A tyrosine lying among valine, leucine and isoleucine side chains is the landmark of this site, a stretch of beta strands bordered by loops on a DUF6705 domain-containing protein from Bacteroides. The binder was a 74-residue, two-helix minibinder. All structures and outcomes here were computed, and none was tested at the bench.

Target sequence: MKTTITTLLFSMLCVLFANSQQIVYRKAAHDLTPFTGTWVGTKDNITYEITFKKGIREVELNDINYTIELVFTSSVKWLKNGILIREFTTNAPKAILEGTVSDSNALLLASVAYYDEEKGYNGEGYFRINAQNLRKAKLYLNSISLGKNRGKMDLPTNMELTKVK

Starting binder: NIKKIKKKITETFQYIFYLKFVIIQLEYEIKNNPEEYEELLAMLKIAIEELKKAKIEYKELLEELEEEEEKAEQ

Predicted complex (target, then binder):
């Protein structure tokens, strides 16, 4: 009983706050669909299956809630010799990779964030779809380890990928 | 303690990227929405100032982490 009432009141409060705040919903500069789907690449005997989906983030700037359209990894799978050795999945826009499309290039995520909380890495880079073959892309990442973690980040600093779905 | 600092670093890093994404979208919108030019420029200025602050905090957190890790090794 109390849990149900609390949930309903929280939902109503969220609606009231959204209606009383200035919400600026803005679209990405270009359609994000070309980035969505499952991309597969192999580097150093590890096969990476990276699935991008469209998502939305909210950022509060003073009294304005600004919304961002982006893509995020809903799934990342690491396979070695055909065997799944690591898997990340999420339905929320919380991901290992996320980014939005460049204004100047509809096939470029010019600013890609990399987060690997489990392995202790943050990073940044870009993801570029090949304009002559929309099923091919390249991922580039600069690794930033947190503290004295001298290990290898779990995504390669560069990799060619092929879209499979 | 070190774990808490690492978590804050990642949250600040996320915030930095969300601000970068806001800036990308605003720069596009300024080019394509002349009737909203002044409003969009004001929002862009706010996002840029927030990005500057977040980058400073990120740098300070990295320094704090380094200090805490040195203490833990002694």

At the start, the binder's first helix lay across the strands, with Phe13, Phe17, Tyr18 and Phe21 against them and Val22 and Leu26 on that landmark, target Tyr66. The second helix reached the target's loop at Leu146 to Lys148. Every mutation was made in the binder, and each design was compared with the current lead, initially this starting sequence.

## Design 1: Q14N and E70Y

Predicted binding deteriorated after Q14N and E70Y. Binder Gln14 had rested against target Tyr115, which the shorter asparagine hardly reached. On the second helix, Glu70 had only grazed target Lys148, and tyrosine found no lasting partner. The shortened reach at position 14 seemed the likelier cost.

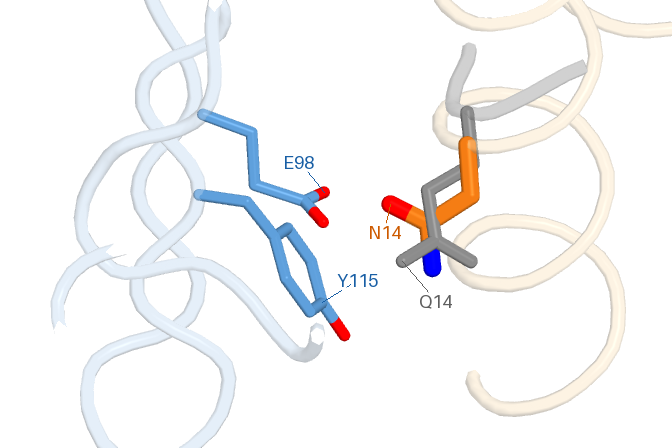
Q14N beside target Glu98 and Tyr115, with the old side chain in gray, the new one in orange and target residues in blue. These views use one predicted model apiece and draw its polar contacts as dashes; the discussion ignores those that don't recur across predictions.

## Design 2: V22T and M43F

Under V22T and M43F, modelled binding was preserved, and the lead stayed. Binder Val22 had touched target Val59, Tyr66 and Ile68, whereas the similarly shaped but more polar threonine kept only Tyr66. At binder position 43, phenylalanine kept methionine's contact with target Ile64 but left Tyr66. This hydrophobic patch apparently tolerated some thinning.

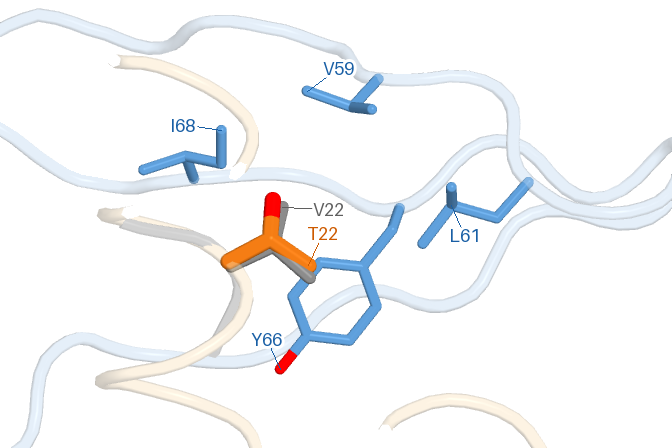
V22T with target Val59, Leu61, Tyr66 and Ile68.

## Design 3: F17Y and I46L

The binder was altered by F17Y and I46L, and its predicted grip loosened. Tyrosine at binder position 17 added a hydrogen bond to target Glu124 but gave up phenylalanine's contacts with Ser111 and Val112. Binder Leu46 settled against target Asn62, which isoleucine had merely brushed. These trades did not clearly explain the decline.

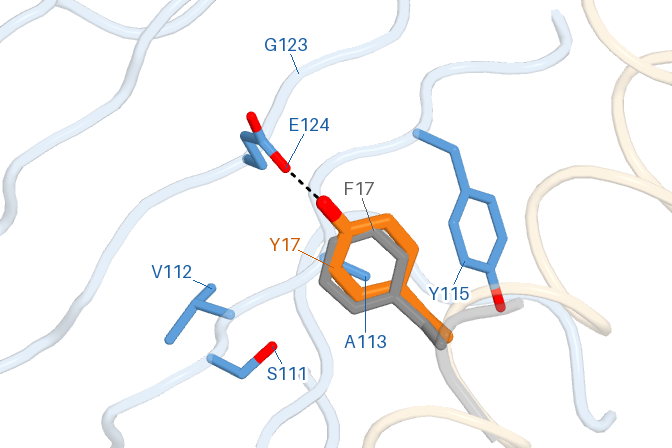
F17Y among target Ser111, Val112, Ala113, Tyr115, Gly123 and Glu124.

## Design 4: F17H and Y28W

With F17H and Y28W, affinity was expected to stay put, so neither was kept. Binder His17 made the same trade as tyrosine had, which suggested that losing target Ser111 and Val112 need not be costly. Binder Trp28 covered target Ala29 and Asp103 just as Tyr28 had, its larger ring finding nothing new.

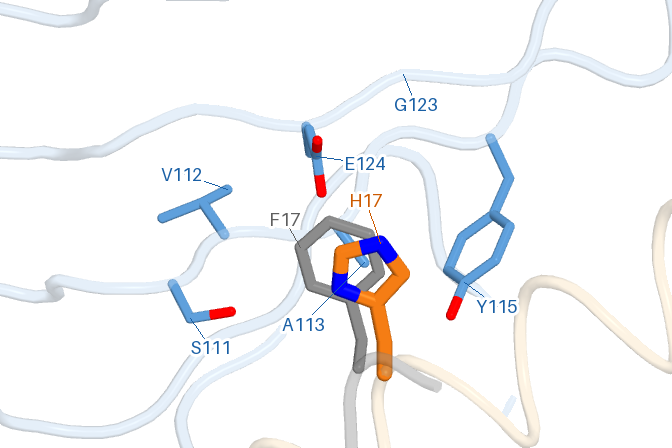
F17H near target Ser111, Val112, Ala113 and Glu124.

## Design 5: I9L and E70L

The I9L and E70L changes left computed affinity about the same. Leucine at binder position 9 made a fuller hydrophobic contact with target Leu146 than isoleucine had, while at position 70 it only skimmed target Lys148, like glutamate. Elsewhere, binder Glu29 lost its salt bridge to target Arg26. The lead was unchanged.

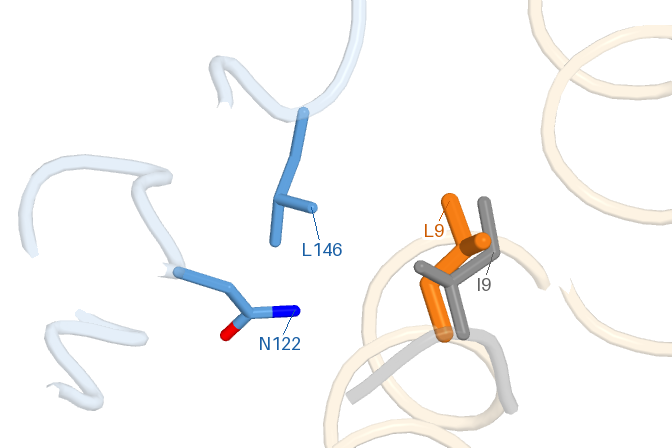
I9L next to target Asn122 and Leu146.

## Design 6: F13V and Y58M

Predicted binding deteriorated sharply after F13V and Y58M. Binder Phe13 had covered target Tyr115, Asn122 and Gly123, with binder Tyr58 just touching Asn122. Without the two rings, the binder could not be placed reliably. Glycine leaves room for a flat ring to approach the backbone, space that valine probably could not fill.

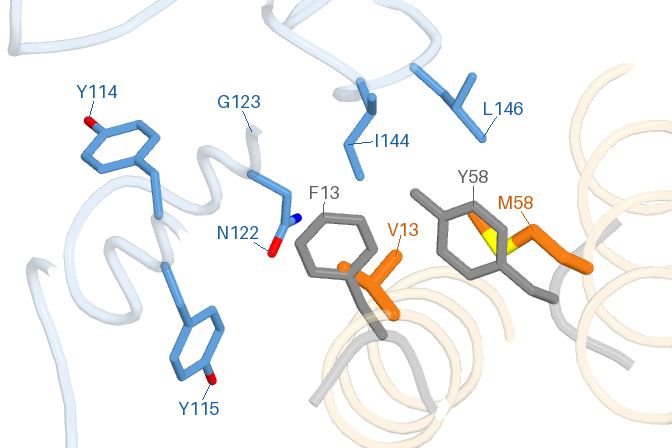
F13V and Y58M around target Tyr115, Asn122, Gly123, Ile144 and Leu146.

## Design 7: E36R and M43V

Modelled binding held level under E36R and M43V, and the lead stood. In the binder's loop, arginine abolished Glu36's salt bridge to target Arg26, as expected for like charges. Binder Val43 still reached target Ile64 and Tyr66, as methionine had. Neither the salt bridge nor methionine's length appeared essential.

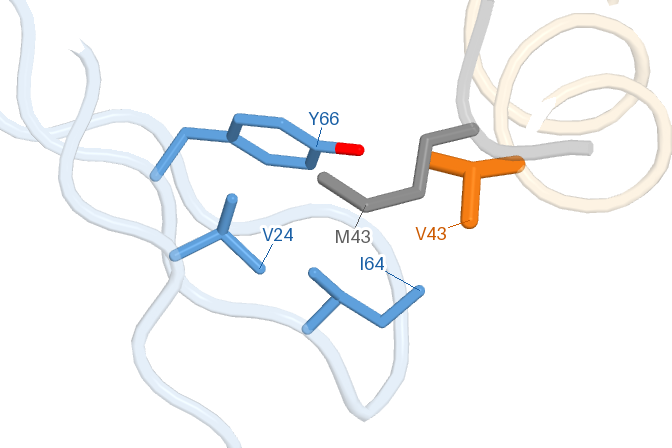
M43V with target Val24, Ile64 and Tyr66.

## Design 8: Q14V and E29V

Q14V and E29V greatly loosened the binder's predicted grip. Binder Gln14 had leaned on target Tyr115, while binder Glu29 had paired with target Arg26 and hydrogen-bonded to Tyr66. No trustworthy placement emerged for the mutant. Valine is short, nonpolar and a modest helix former, so either substitution could have contributed.

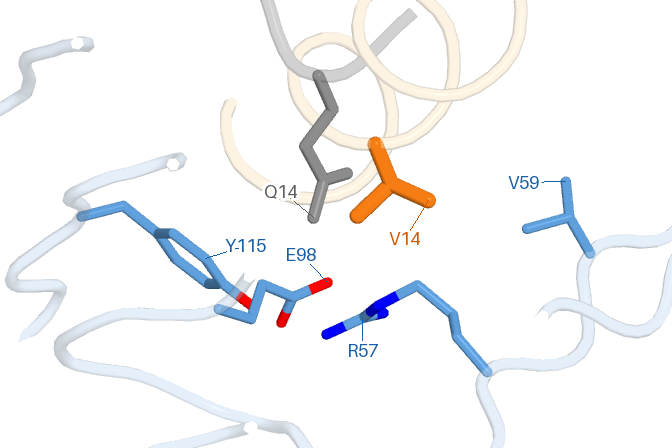
Q14V near target Arg57, Val59, Glu98 and Tyr115.

## Design 9: I46V and L62Q

With I46V and L62Q, affinity was expected to increase, and this became the current lead. Binder Val46 nestled against target Leu61 and Asn62, which isoleucine had only grazed. Binder Leu62 had lacked a stable partner, but glutamine hydrogen-bonded to the backbone of target Ser145 and Gly147. An amide suits a loop's exposed backbone and plausibly anchored the second helix, where Glu70 also gained a salt bridge to target Lys148. Neither mutation was tested alone.

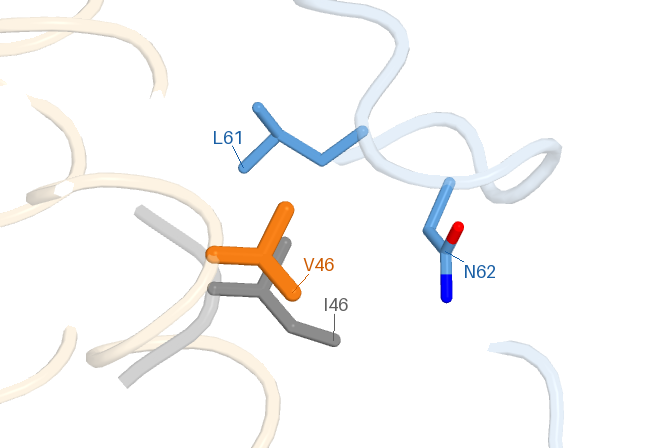
I46V against target Leu61 and Asn62.

## Design 10: K20F and Y58E

The K20F and Y58E changes greatly decreased computed affinity. Binder Lys20 had formed a salt bridge with target Glu124, and in the current lead binder Tyr58 hydrogen-bonded to target Asn122. Neither replacement held any steady contact, so polar links were lost from both helices at once.

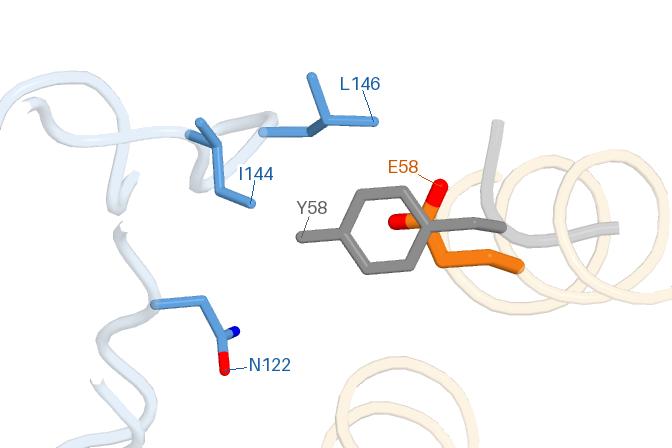
Y58E with target Asn122, Ile144 and Leu146.

## Design 11: E11L and Y58R

Predicted binding fell steeply after E11L and Y58R. Binder Glu11 had scarcely met the target's N-terminus, and leucine engaged nothing. Binder Arg58 lost the hydrogen bond to target Asn122 and only brushed Ile144. With methionine, glutamate and arginine all appearing in much weaker designs, tyrosine looked important here, though it was never changed alone.

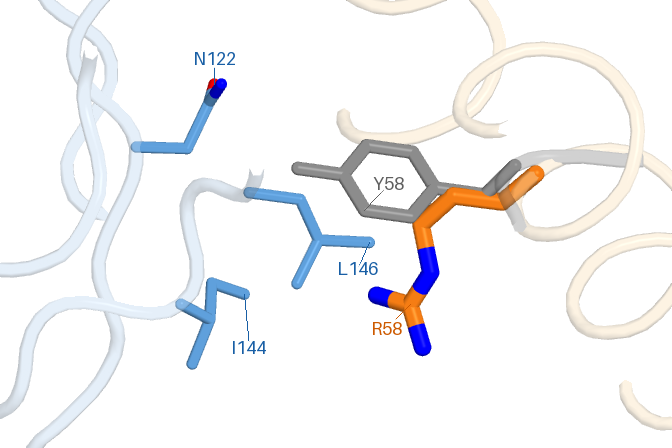
Y58R beside target Asn122, Ile144 and Leu146.

## Design 12: T10N and F21Y

Under T10N and F21Y, modelled binding improved, and both were carried forward. Binder Asn10 restored a hydrogen bond to target Asn122 that threonine had made at the start but lacked in the lead. Binder Tyr21 kept phenylalanine's seat on target Ile68, Leu70, Gly99, Thr100 and Ser111, adding hydrogen bonds to the backbone of Glu98 and Ser111. Either new polar link could have helped.

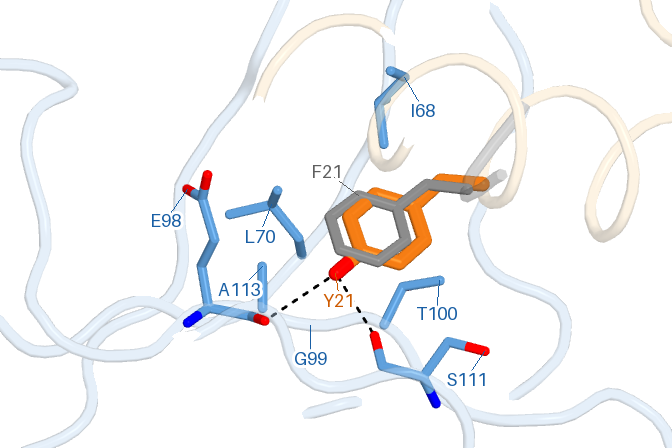
F21Y among target Ile68, Leu70, Glu98, Gly99, Thr100 and Ser111.

## Design 13: Q62G and L65Y

The binder took Q62G and L65Y, and its predicted hold slackened. Glycine at binder position 62 erased the hydrogen bonds to target Ser145 and Gly147 and may also have destabilized the helix. Binder Tyr65 touched target Leu146 and Gly147 just as leucine had, offering no evident compensation.

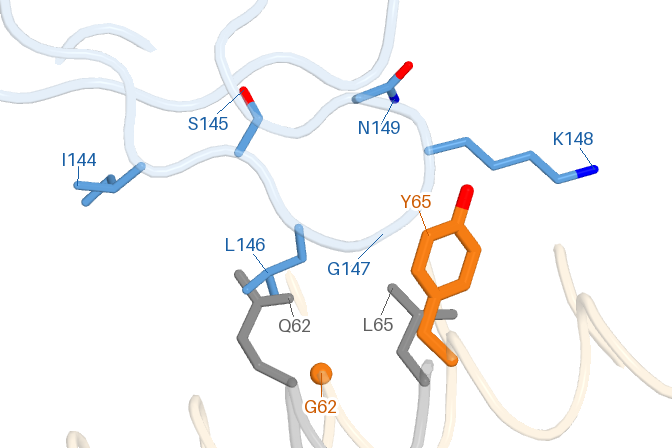
Q62G and L65Y along the target loop from Ile144 to Asn149.

## Design 14: F13Y and Q14V

With F13Y and Q14V, affinity was expected to drop a long way. Binder Tyr13 swapped close packing against target Gly123 for a hydrogen bond to its backbone, and binder Val14 still touched target Tyr115. Farther off, binder Gln62 lost its hydrogen bonds to the loop. A small local change may have shifted the second helix, though Q14V had also featured in an earlier large decline.

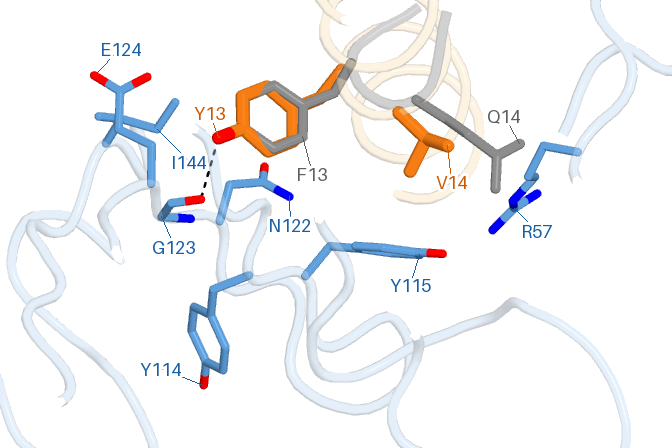
F13Y and Q14V near target Arg57, Tyr115, Asn122, Gly123 and Ile144.

## Design 15: V22Y and E66L

The V22Y and E66L changes lowered computed affinity. Binder Tyr22 extended valine's footprint from target Tyr66 and Ile68 to Arg26, Val59 and Leu61, but binder Leu26 lost touch with Tyr66, possibly through crowding. Binder Leu66 kept glutamate's contacts with target Gly147 and Lys148 without its complementary charge, and binder Glu70's salt bridge to that lysine vanished.

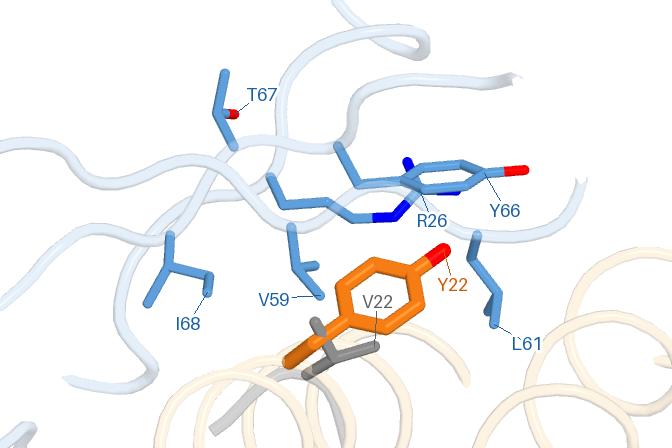
V22Y with target Arg26, Val59, Leu61, Tyr66 and Ile68.

## Design 16: Y18F and V22S

Predicted binding worsened markedly after Y18F and V22S. Without its hydroxyl, binder residue 18 lost its hydrogen bonds to target Arg57 and Glu98, retaining only the hydrophobic Val59 and Ile68. Binder Ser22 hydrogen-bonded to target Tyr66 but left Ile68. Since threonine had been tolerated at position 22, the missing tyrosine hydroxyl was the stronger suspect.

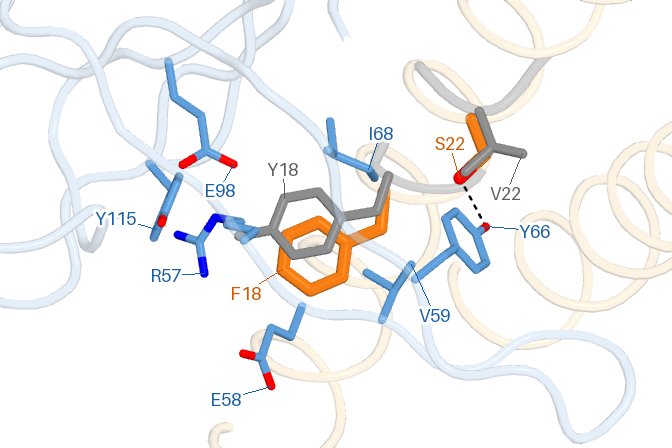
Y18F and V22S facing target Arg57, Val59, Tyr66, Ile68 and Glu98.

## Design 17: F13H and I24V

Modelled binding was badly impaired under F13H and I24V. Binder His13 hydrogen-bonded to target Asn122 but abandoned Tyr115 and Gly123, and binder Gln62 again lost its backbone bonds. Binder Ile24 had only skirted target Thr100, Val101 and Asp103, so valine had little to lose. This pointed again to phenylalanine's fit at position 13.

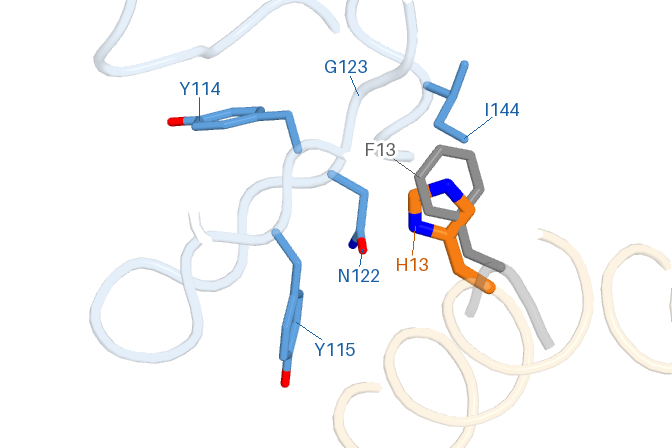
F13H beside target Tyr115, Asn122, Gly123 and Ile144.

## Design 18: F17A and M43Q

F17A and M43Q weakened the binder's predicted grip. Binder Ala17 hardly reached the target surface from Ser111 to Ala113 that phenylalanine had covered, and neighboring Tyr18 lost its hydrogen bond to target Glu98. Binder Gln43 stayed on target Ile64 and hydrogen-bonded to Tyr66. Removing the ring seemed the likelier cost.

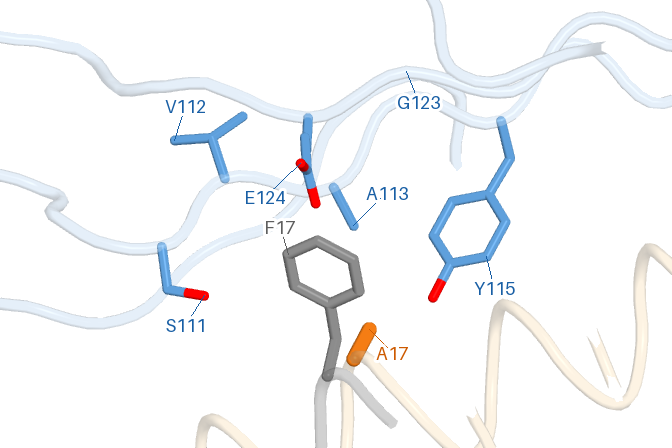
F17A with target Ser111, Val112, Ala113, Tyr115 and Glu124.

## Design 19: Y15R and E29F

With Y15R and E29F, affinity was expected to rise, and both were kept. Binder Arg15 exchanged tyrosine's contact with target Val59 for a hydrogen bond to the backbone of Glu60. Binder Glu29 had by then lost its hold on the target, whereas phenylalanine lay against target Arg26, possibly in a cation-pi interaction. Their separate contributions were unresolved.

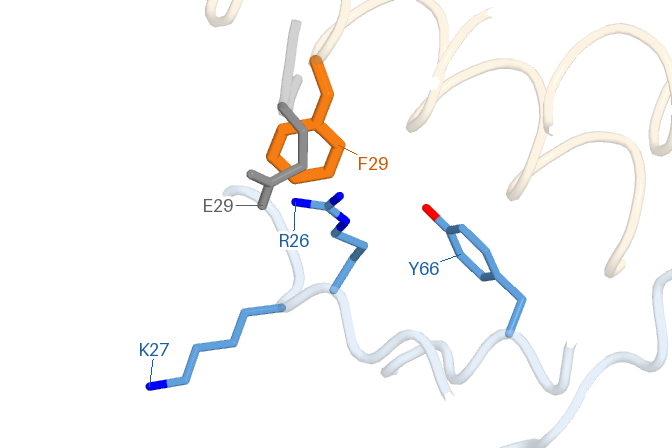
E29F next to target Arg26, Lys27 and Tyr66.

## What the predictions favored

Design 19 was the best overall, carrying T10N, Y15R, F21Y, E29F, I46V and L62Q. Its predicted binding was far better than the start's, with a confidently modelled interface.

Final binder: NIKKIKKKINETFQRIFYLKYVIIQLEYFIKNNPEEYEELLAMLKVAIEELKKAKIEYKELQEELEEEEEKAEQ

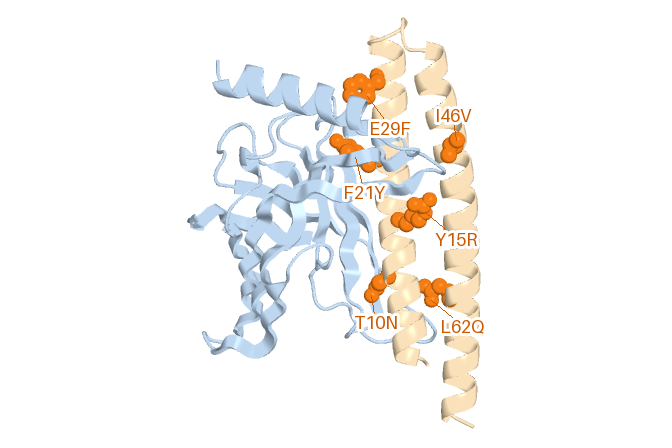
The final complex, with the target in pale blue, the binder in pale orange and side chains that differ from the start as orange spheres.

Although mutations always came in pairs, the predictions favored a row of aromatics on the binder's first helix: Phe13 over target Tyr115 and Gly123, a ring at 17 over Ala113, Tyr18 bonding to Arg57 and Glu98, and Tyr21 on Ile68 and Thr100. Tyr21's backbone hydrogen bonds did not persist in the final model. Around target Tyr66, a compact side chain suited binder position 22, while position 43 was permissive.

Polar partners completed the interface: binder Asn10 and Tyr58 for target Asn122, Gln14 beside Tyr115 and Glu98, Lys20 for Glu124, and Gln62 for the backbone of Ser145 and Gly147. The favored edges had binder Arg15 at target Glu60, Phe29 on Arg26 and Val46 on Leu61.

The changes to avoid, by these predictions, were replacing binder Phe13 or Tyr58, shortening Gln14, stripping the ring from position 17 or the hydroxyl from Tyr18, crowding position 22, and giving up Gln62's hold on the target loop.